# Designing a minibinder for a phosphopantetheine-binding protein

The target is a phosphopantetheine-binding protein from Streptomycetaceae.

Target sequence: MSSKTDPEGIYFRRGGRDMNNQSTTGVSISTPDTHDVTAVTAAVVDVWADVLEVEPSTIDAGTSDFFELGGYSLLALQAIGRVLAAHGVDPDEAIELEGVLLNQLFETPTAAAQAACLVEHLTR

Starting binder sequence: MAAIQRRIFENMKEEAENKPDVGEEIVEVPYGKFAAIAEKYDDPDLRELFEEVRRYREEFLARRRQ

In silico complex, binder last:
Amino acid sequence: MSSKTDPEGIYFRRGGRDMNNQSTTGVSISTPDTHDVTAVTAAVVDVWADVLEVEPSTIDAGTSDFFELGGYSLLALQAIGRVLAAHGVDPDEAIELEGVLLNQLFETPTAAAQAACLVEHLTR
Amino acid sequence: MAAIQRRIFENMKEEAENKPDVGEEIVEVPYGKFAAIAEKYDDPDLRELFEEVRRYREEFLARRRQ
């Protein structure tokens, strides 16, 4: 998570690296780190484990089926919402993307596939 | 968007009918999301879908009160 606030709290007027020390780090939520599908997959697995009340080690990201583990659409939405919030998706963007990700889960119900779909949308 | 949302609604209806223990939550919790999508996108297919969602929720909850 990159900082959302200016370290100096001063509005940006000049290249703040010299006098005001205001970082130009009004960094977009979509940093290169959100492209790490391995990290996103691990995050998805952790959320699934919590929502489904199983140990993360029981979930194989490539083969375990969310619905066979006891999931259903409401639990999937809860999991997706947590994953999106953890990756900086604001509520307005989340409305559409949650539907996309739930639909993807019906097609390919694995954590790795969901993570890949999320990363693909975040890098658009 | 409308096709995705309709697929989601159809799956949720099936789940609500097959999972009576959580059926009320299945119709209540996502209701606001369907409403928000119909409001955000001025799309007649999404408005029609939301009317179906609203009607289903009302009928489902009425049955549960019986």
């Amino acid at each position: 998570m990159s900082s959302k606030t200016d370290p100096e709290g001063i509005y940006f007027r000049r290249g703040g690296r010299d006098m005001n020390n205001q970082s130009t780090t009004g960094v977009s939520i979509s940093t290169p780190d959100t492209h790490d599908v391995t990290a996103v997959t691990a995050a998805v697995v952790d959320v699934w484990a919590d929502v489904l009340e199983v140990e993360p080690s029981t979930i194989d990201a490539g083969t375990s089926d969310f619905f066979e583990l006891g999931g259903y659409s409401l639990l999937a939405l809860q999991a997706i919402g947590r994953v999106l919030a953890a990756h900086g998706v604001d509520p307005d963007e989340a409305i559409e993307l949650e539907g996309v990700l739930l639909n993807q889960l019906f097609e390919t119900p694995t954590a790795a596939a969901q993570a890949a779909c999320l990363v693909e949308h975040l890098t658009r | 968007m409308a096709a995705i949302q309709r697929r989601i609604f159809e799956n949720m209806k099936e789940e609500a009918e097959n999972k009576p223990d959580v059926g009320e939550e299945i119709v209540e919790v996502p209701y606001g999301k369907f409403a928000a999508i119909a409001e955000k996108y001025d799309d007649p297919d999404l408005r029609e879908l939301f009317e179906e969602v609203r009607r289903y929720r009302e009928e489902f909850l009425a049955r549960r009160r019986q």

Every structure and outcome described here comes from computational prediction, and none has been measured.

## 1. P30V

Problem: What happens when P30, in the binder's second helix, becomes valine?

Solution: The modelled interface improves greatly. P30 only grazes target L77, and V30 has no steady contact with the target. The gains appear elsewhere on the helix: binder E25 meets target L74, binder K33 settles against target E98, and binder K40 forms a salt bridge with target D92. Proline cannot donate a backbone hydrogen bond, so replacing it probably gives a more regular helix that presents these side chains better. This variant becomes the parent, the design on which further changes are made and judged.

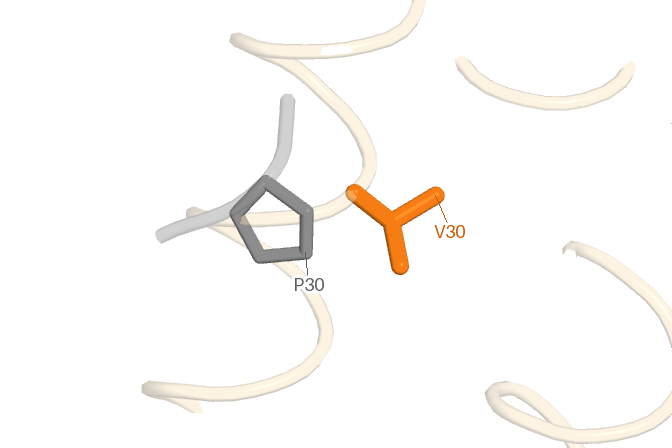
P30V, with the old binder laid onto the new pose, the old side chain gray and the new one orange; target residues, blue in other close-ups, are too distant to be drawn. These views use one predicted model apiece and draw its polar contacts as dashes; only those that persist from model to model count as bonds in the text.

## 2. R7M

Problem: How does methionine fare in place of R7, in the binder's first helix?

Solution: Predicted affinity is about the same. R7 hydrogen-bonds to target N103, whereas M7 merely brushes target N103 and E107. Giving up the bond and the charge costs little, suggesting that arginine's net contribution is small. The parent keeps R7.

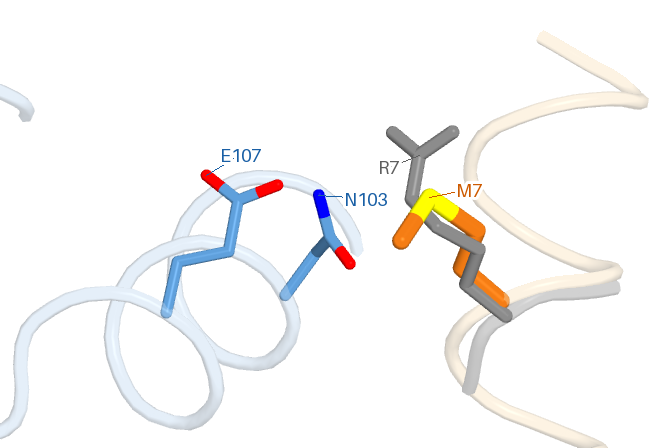
R7M with target N103 and E107.

## 3. E25Y

Problem: What does tyrosine do in place of E25, in the binder's second helix?

Solution: Predicted affinity falls sharply. Either side chain lies against target L74, but the variant loses the packing of binder I8 against target N103 and of binder K33 against target E98. An aromatic ring can suit a leucine neighbor, yet here its bulk may shift the way both helices sit. E25 stays.

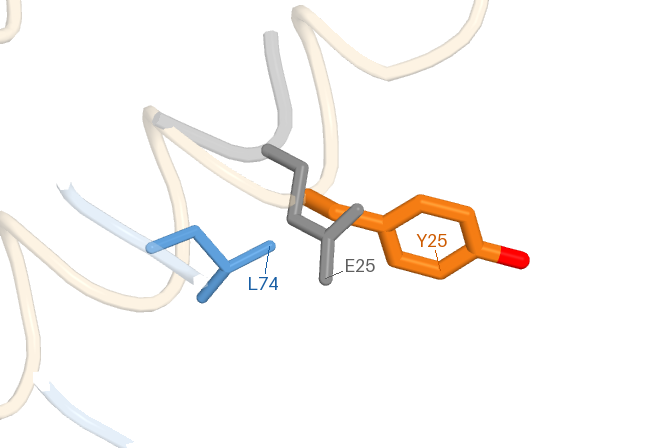
E25Y with target L74.

## 4. V22F

Problem: Binder V22 sits in the loop between the first two helices. What if it becomes phenylalanine?

Solution: The predicted effect is negative. Valine and phenylalanine both rest against target Y72, so the larger side chain finds no new partner. The contacts alone do not explain the decline, and the change is dropped.

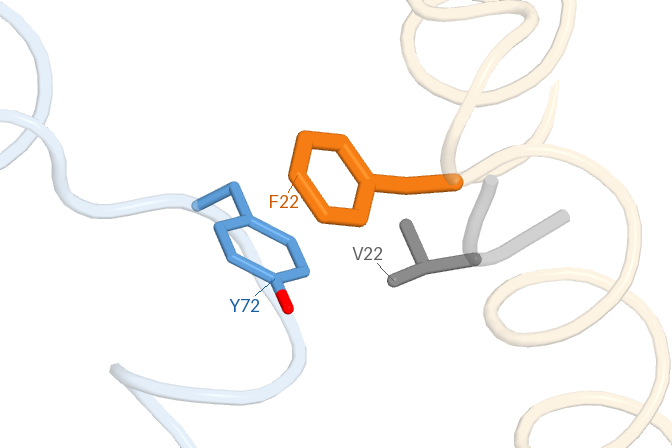
V22F with target Y72.

## 5. M1F

Problem: How does the design respond to phenylalanine in place of M1, at the binder's N-terminus?

Solution: The modelled interface deteriorates markedly. F1 touches target E96 as M1 does, but binder K33 no longer packs against target E98. A rigid ring may fit beside the acidic E96 less easily than a flexible methionine. The parent retains M1.

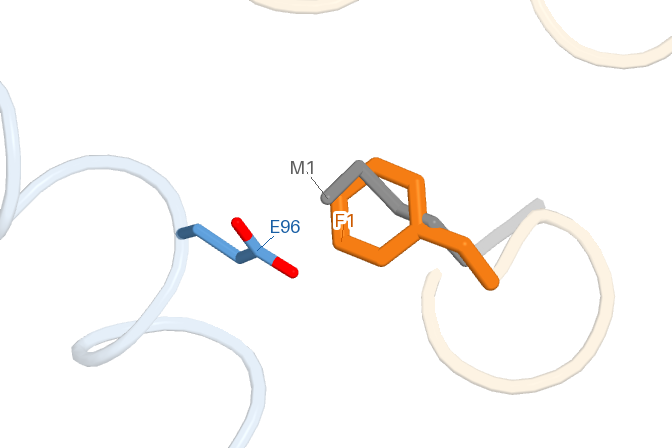
M1F with target E96.

## 6. I26Y

Problem: What follows from replacing I26, in the binder's second helix, with tyrosine?

Solution: The predicted effect is strongly negative. I26 nestles against target Y72 and L74, a good match for its nonpolar, branched side chain. Y26 keeps L74 but trades Y72 for target S73, and binder K33 loses its packing with target E98. Tyrosine seems to be the wrong shape for this spot, and I26 is kept.

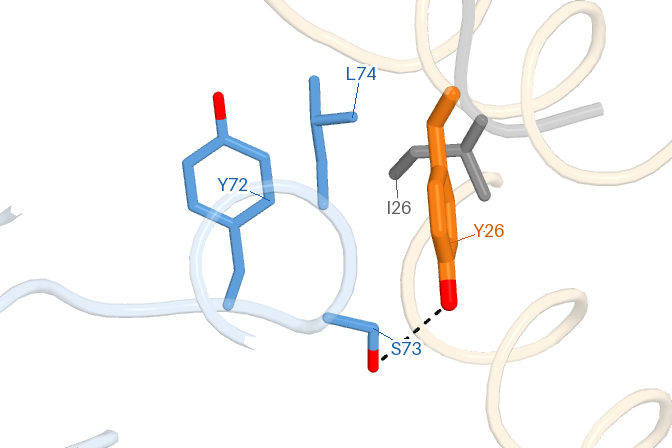
I26Y with target Y72, S73 and L74.

## 7. V22Y

Problem: How does tyrosine compare with V22 in the binder's loop?

Solution: Predicted affinity falls. Like valine, Y22 leans on target Y72, and its hydroxyl adds no hydrogen bond to the target. The outcome resembles V22F, hinting that the loop accommodates a compact side chain more easily than a ring. The parent is unchanged.

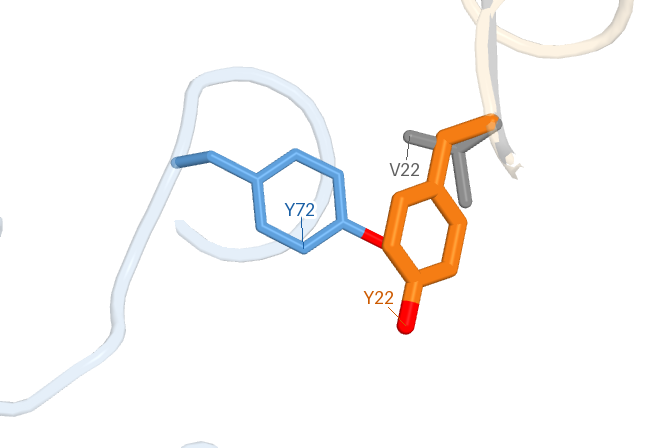
V22Y with target Y72.

## 8. E15D

Problem: What is the effect of shortening E15, in the binder's first helix, to aspartate?

Solution: The modelled interface deteriorates. E15 lies against target Y72 and S73 and hydrogen-bonds to the backbone and side chain of S73. D15 preserves the hydrogen bonding but loses the packing. Elsewhere, binder M12 gains target L77, while binder I8 and K33 lose their packing with target N103 and E98, respectively. Glutamate's extra methylene probably lets it bond and pack at once, and E15 stays.

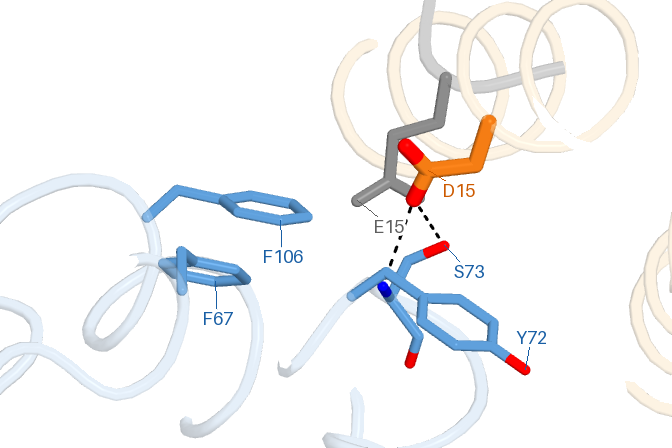
E15D with target F67, Y72, S73 and F106.

## 9. V22W

Problem: What happens when tryptophan, the largest side chain, replaces binder V22 in the loop?

Solution: Predicted affinity falls steeply. W22 maintains valine's contact with target Y72 and even adds a hydrogen bond to it. The cost of fitting so much bulk into the loop may outweigh that bond, a reminder that an added interaction need not improve a design. The change is discarded.

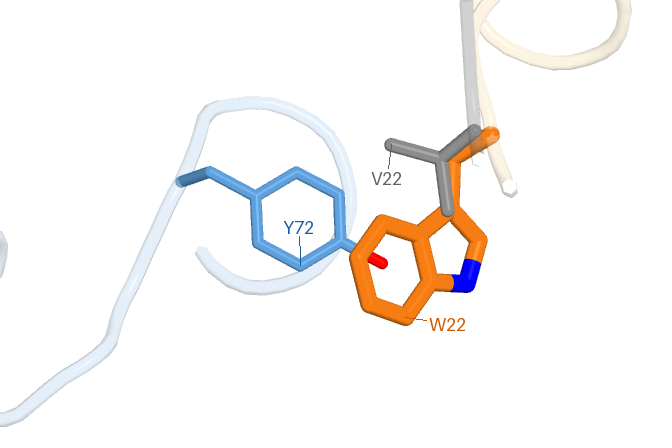
V22W with target Y72.

## 10. I26A

Problem: What if binder I26, in the second helix, is trimmed to alanine?

Solution: The modelled interface deteriorates severely. Where isoleucine sits against target Y72 and L74, alanine scarcely reaches L74. Binder R7 picks up target F106, but binder I8, M12 and K33 lose their packing with target N103, S73 and E98, respectively. Alanine suits helices well, so the likely cause is the missing nonpolar bulk. Together with I26Y, this points to a need for a close fit, and I26 remains.

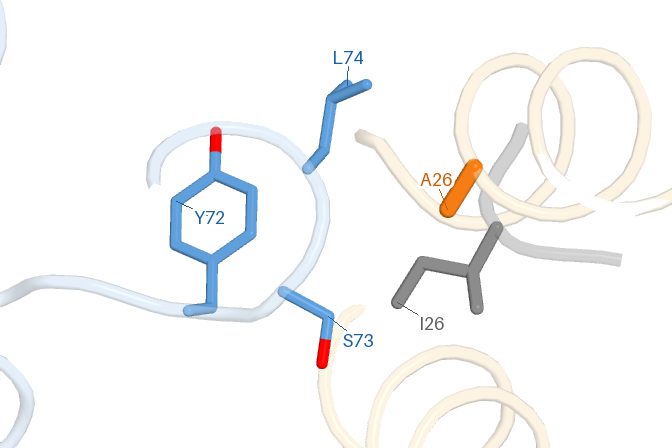
I26A with target Y72, S73 and L74.

## 11. N11D

Problem: How does aspartate perform in place of N11, in the binder's first helix?

Solution: The predicted effect is negative. Both residues contact target F106, but the variant loses the packing between binder K33 and target E98. Aspartate has nearly the shape of asparagine, so charge is the likely cause: a carboxylate is a poor partner for a nonpolar ring on an already acidic target helix. N11 is retained.

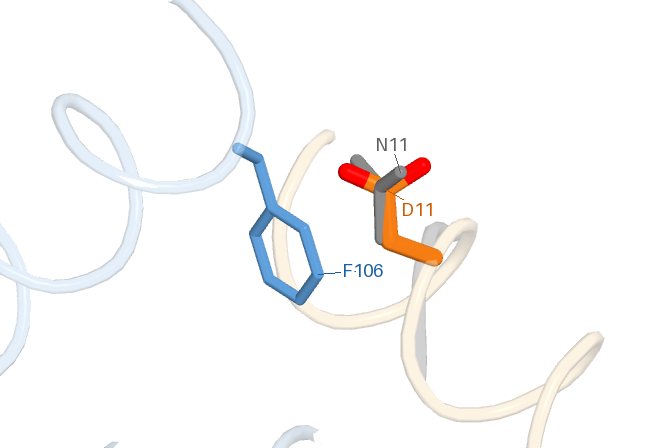
N11D with target F106.

## 12. E15S

Problem: What does a small, neutral serine do in place of binder E15, in the first helix?

Solution: The predicted effect is strongly negative. The binder can no longer be placed reliably on the target, so no contacts can be assigned to S15. Serine is probably too short to reproduce glutamate's packing against target Y72 and hydrogen bonding to target S73. That fits the milder loss with aspartate, which still has a carboxylate. The parent keeps E15.

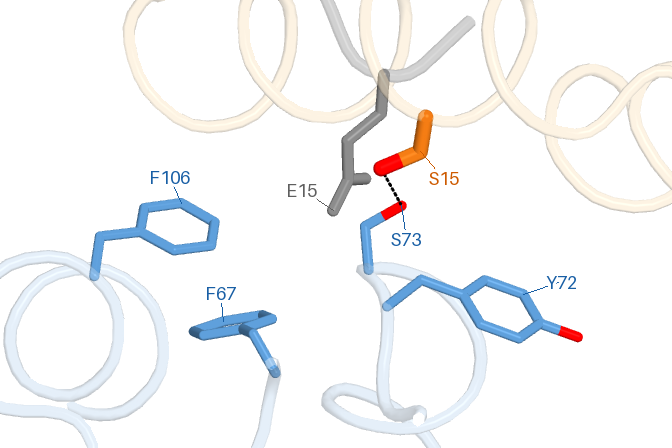
E15S with target F67, Y72, S73 and F106.

## 13. I26P

Problem: How does the design fare with proline in place of I26, in the binder's second helix?

Solution: Predicted affinity falls a long way. The parent's isoleucine bridges target Y72 and L74, whereas the variant yields no trustworthy bound arrangement. Proline probably removes much of that packing and may also distort the helix. The change is not carried forward.

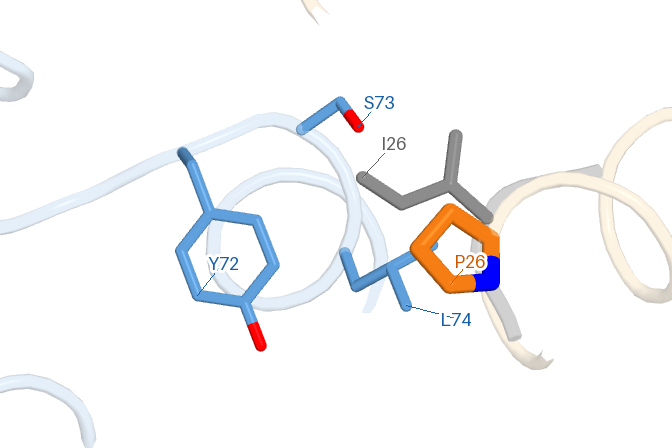
I26P, with the variant laid onto the parent's pose, beside target Y72, S73 and L74.

## 14. V22I

Problem: What comes of adding a single carbon to the binder's loop, by changing V22 to isoleucine?

Solution: The modelled interface deteriorates. I22 still touches target Y72, but binder I26 loses its own contact with that ring, perhaps crowded out by the longer side chain. Phenylalanine, tyrosine, tryptophan and isoleucine are all larger than valine and all do worse, which suggests that space is limited. V22 stays.

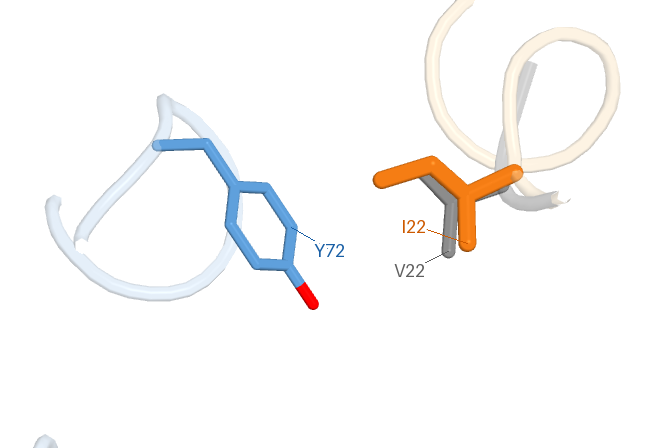
V22I with target Y72.

## 15. R7N

Problem: What if binder R7, in the first helix, becomes a shorter, uncharged asparagine?

Solution: Predicted affinity rises. R7 hydrogen-bonds to target N103, while N7 bonds to both N103 and target E107. Binder M12 also gains a contact with target F106. A compact amide can donate and accept hydrogen bonds, and it has less flexibility to lose on binding. That may explain why it helps where the long, nonpolar methionine makes no clear difference. This variant, carrying P30V and R7N, becomes the parent.

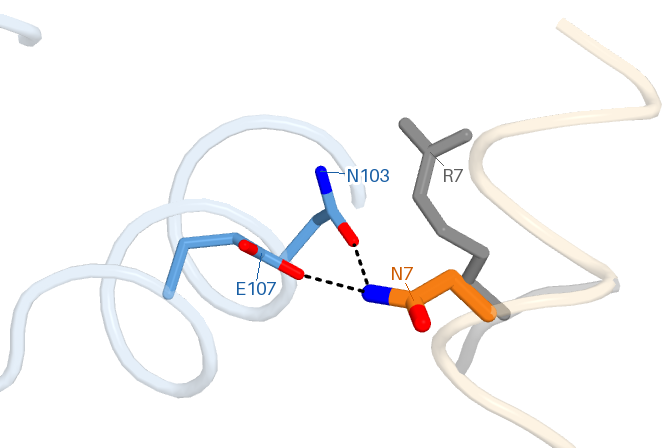
R7N with target N103 and E107.

## 16. N11H

Problem: How does histidine compare with N11 in the binder's first helix?

Solution: The predicted effect is roughly neutral. H11 rests against target F106 just as N11 does. Histidine is mostly uncharged at neutral pH, so its tolerance fits the idea that charge is the difficulty with N11D, although that variant has an earlier parent. With no clear gain, N11 is kept.

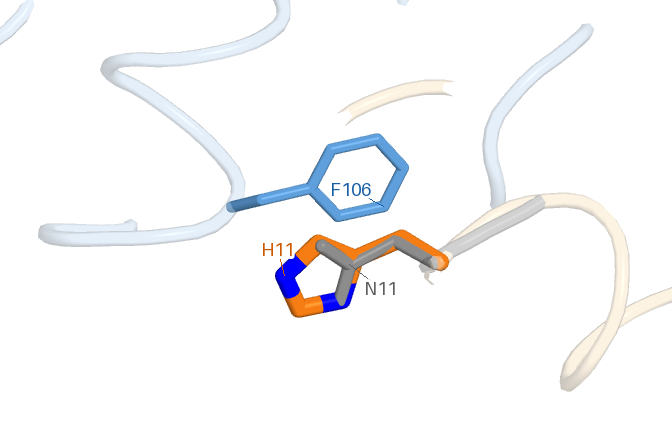
N11H with target F106.

## 17. Q5M

Problem: What happens when methionine replaces the polar Q5 in the binder's first helix?

Solution: Predicted affinity falls. Q5 makes only glancing contact with target G99, and M5 finds no lasting partner. Binder I37 gains a contact with target I95, while binder K33 loses its packing against target E98. These shifts give no clear explanation, though leaving a nonpolar side chain exposed may contribute. Q5 remains.

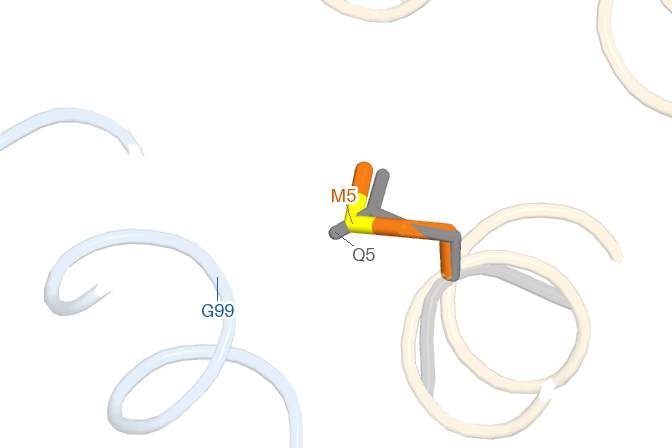
Q5M with target G99.

## 18. K19L

Problem: What is the result of exchanging K19, in the binder's loop, for leucine?

Solution: Predicted affinity holds about steady. Either residue lies against target Y72, suggesting that lysine serves here through its hydrocarbon stem more than its charge. Binder I8 loses contact with target L102, at no evident net cost. The parent keeps K19.

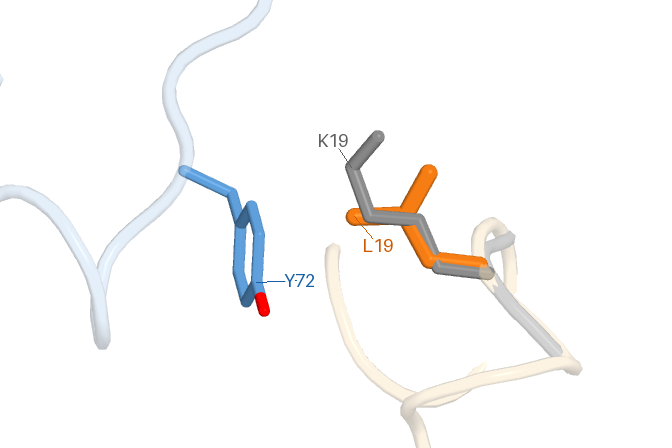
K19L with target Y72.

## 19. I8D

Problem: How does the design respond when I8, in the binder's first helix, becomes aspartate?

Solution: The modelled interface deteriorates drastically. I8 fits against target G99, L102 and N103, where glycine's lack of a side chain leaves room for a nonpolar group. With D8, the binder's position on the target becomes uncertain. Aspartate probably fails to fill that space and would place a charge beside a leucine. The change is rejected.

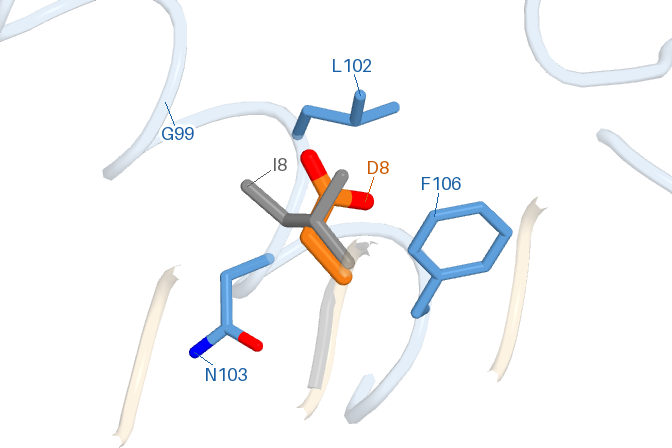
I8D, with the variant laid onto the parent's pose, beside target G99, L102, N103 and F106.

## The resulting design

The best design carries P30V and R7N. Its interface is predicted with confidence, and its predicted affinity is far above that of the starting binder.

Final binder sequence: MAAIQRNIFENMKEEAENKPDVGEEIVEVVYGKFAAIAEKYDDPDLRELFEEVRRYREEFLARRRQ

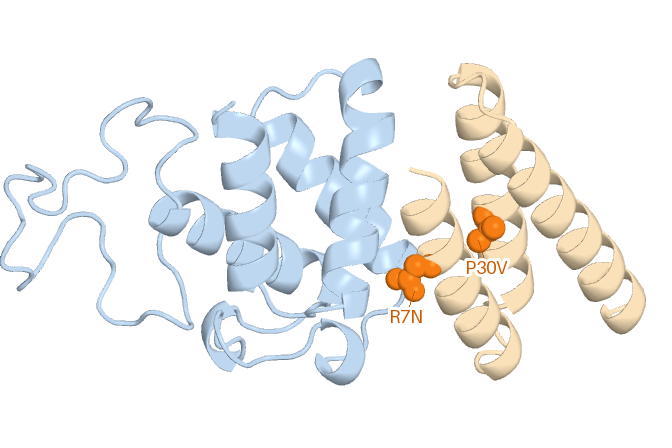
The whole final complex, with the target pale blue, the binder pale orange and the changed side chains, N7 and V30, as orange spheres.

## What this target wants from a binder

Around target Y72, S73 and L74, the predictions favor closely sized side chains. Binder position 15 does best with glutamate, which both packs and hydrogen-bonds to target S73. Position 26 prefers isoleucine to tyrosine, alanine or proline, and position 22 prefers valine to every larger residue tried. Binder E25 and V29 also cover target L74, while position 19 accepts lysine or leucine against target Y72.

Along the target helix from G99 to E107, the predictions favor a nonpolar isoleucine at binder position 8 and a short amide at position 7, bonding to target N103 and E107. Target F106 is met by binder M12 and by a neutral residue at position 11, either asparagine or histidine.

The models also favor valine over proline at binder position 30, probably for the sake of the helix. In the final design, binder K33 forms a salt bridge with target E98, binder K40 hydrogen-bonds to the backbone of target D92, and binder Y41 hydrogen-bonds to target E96, though no variant tests these binder residues directly.

The predictions argue against aromatic rings at binder positions 1, 22, 25 and 26, aspartate at 8 or 11, shorter side chains at 15, methionine at 5, and proline at 26 or 30.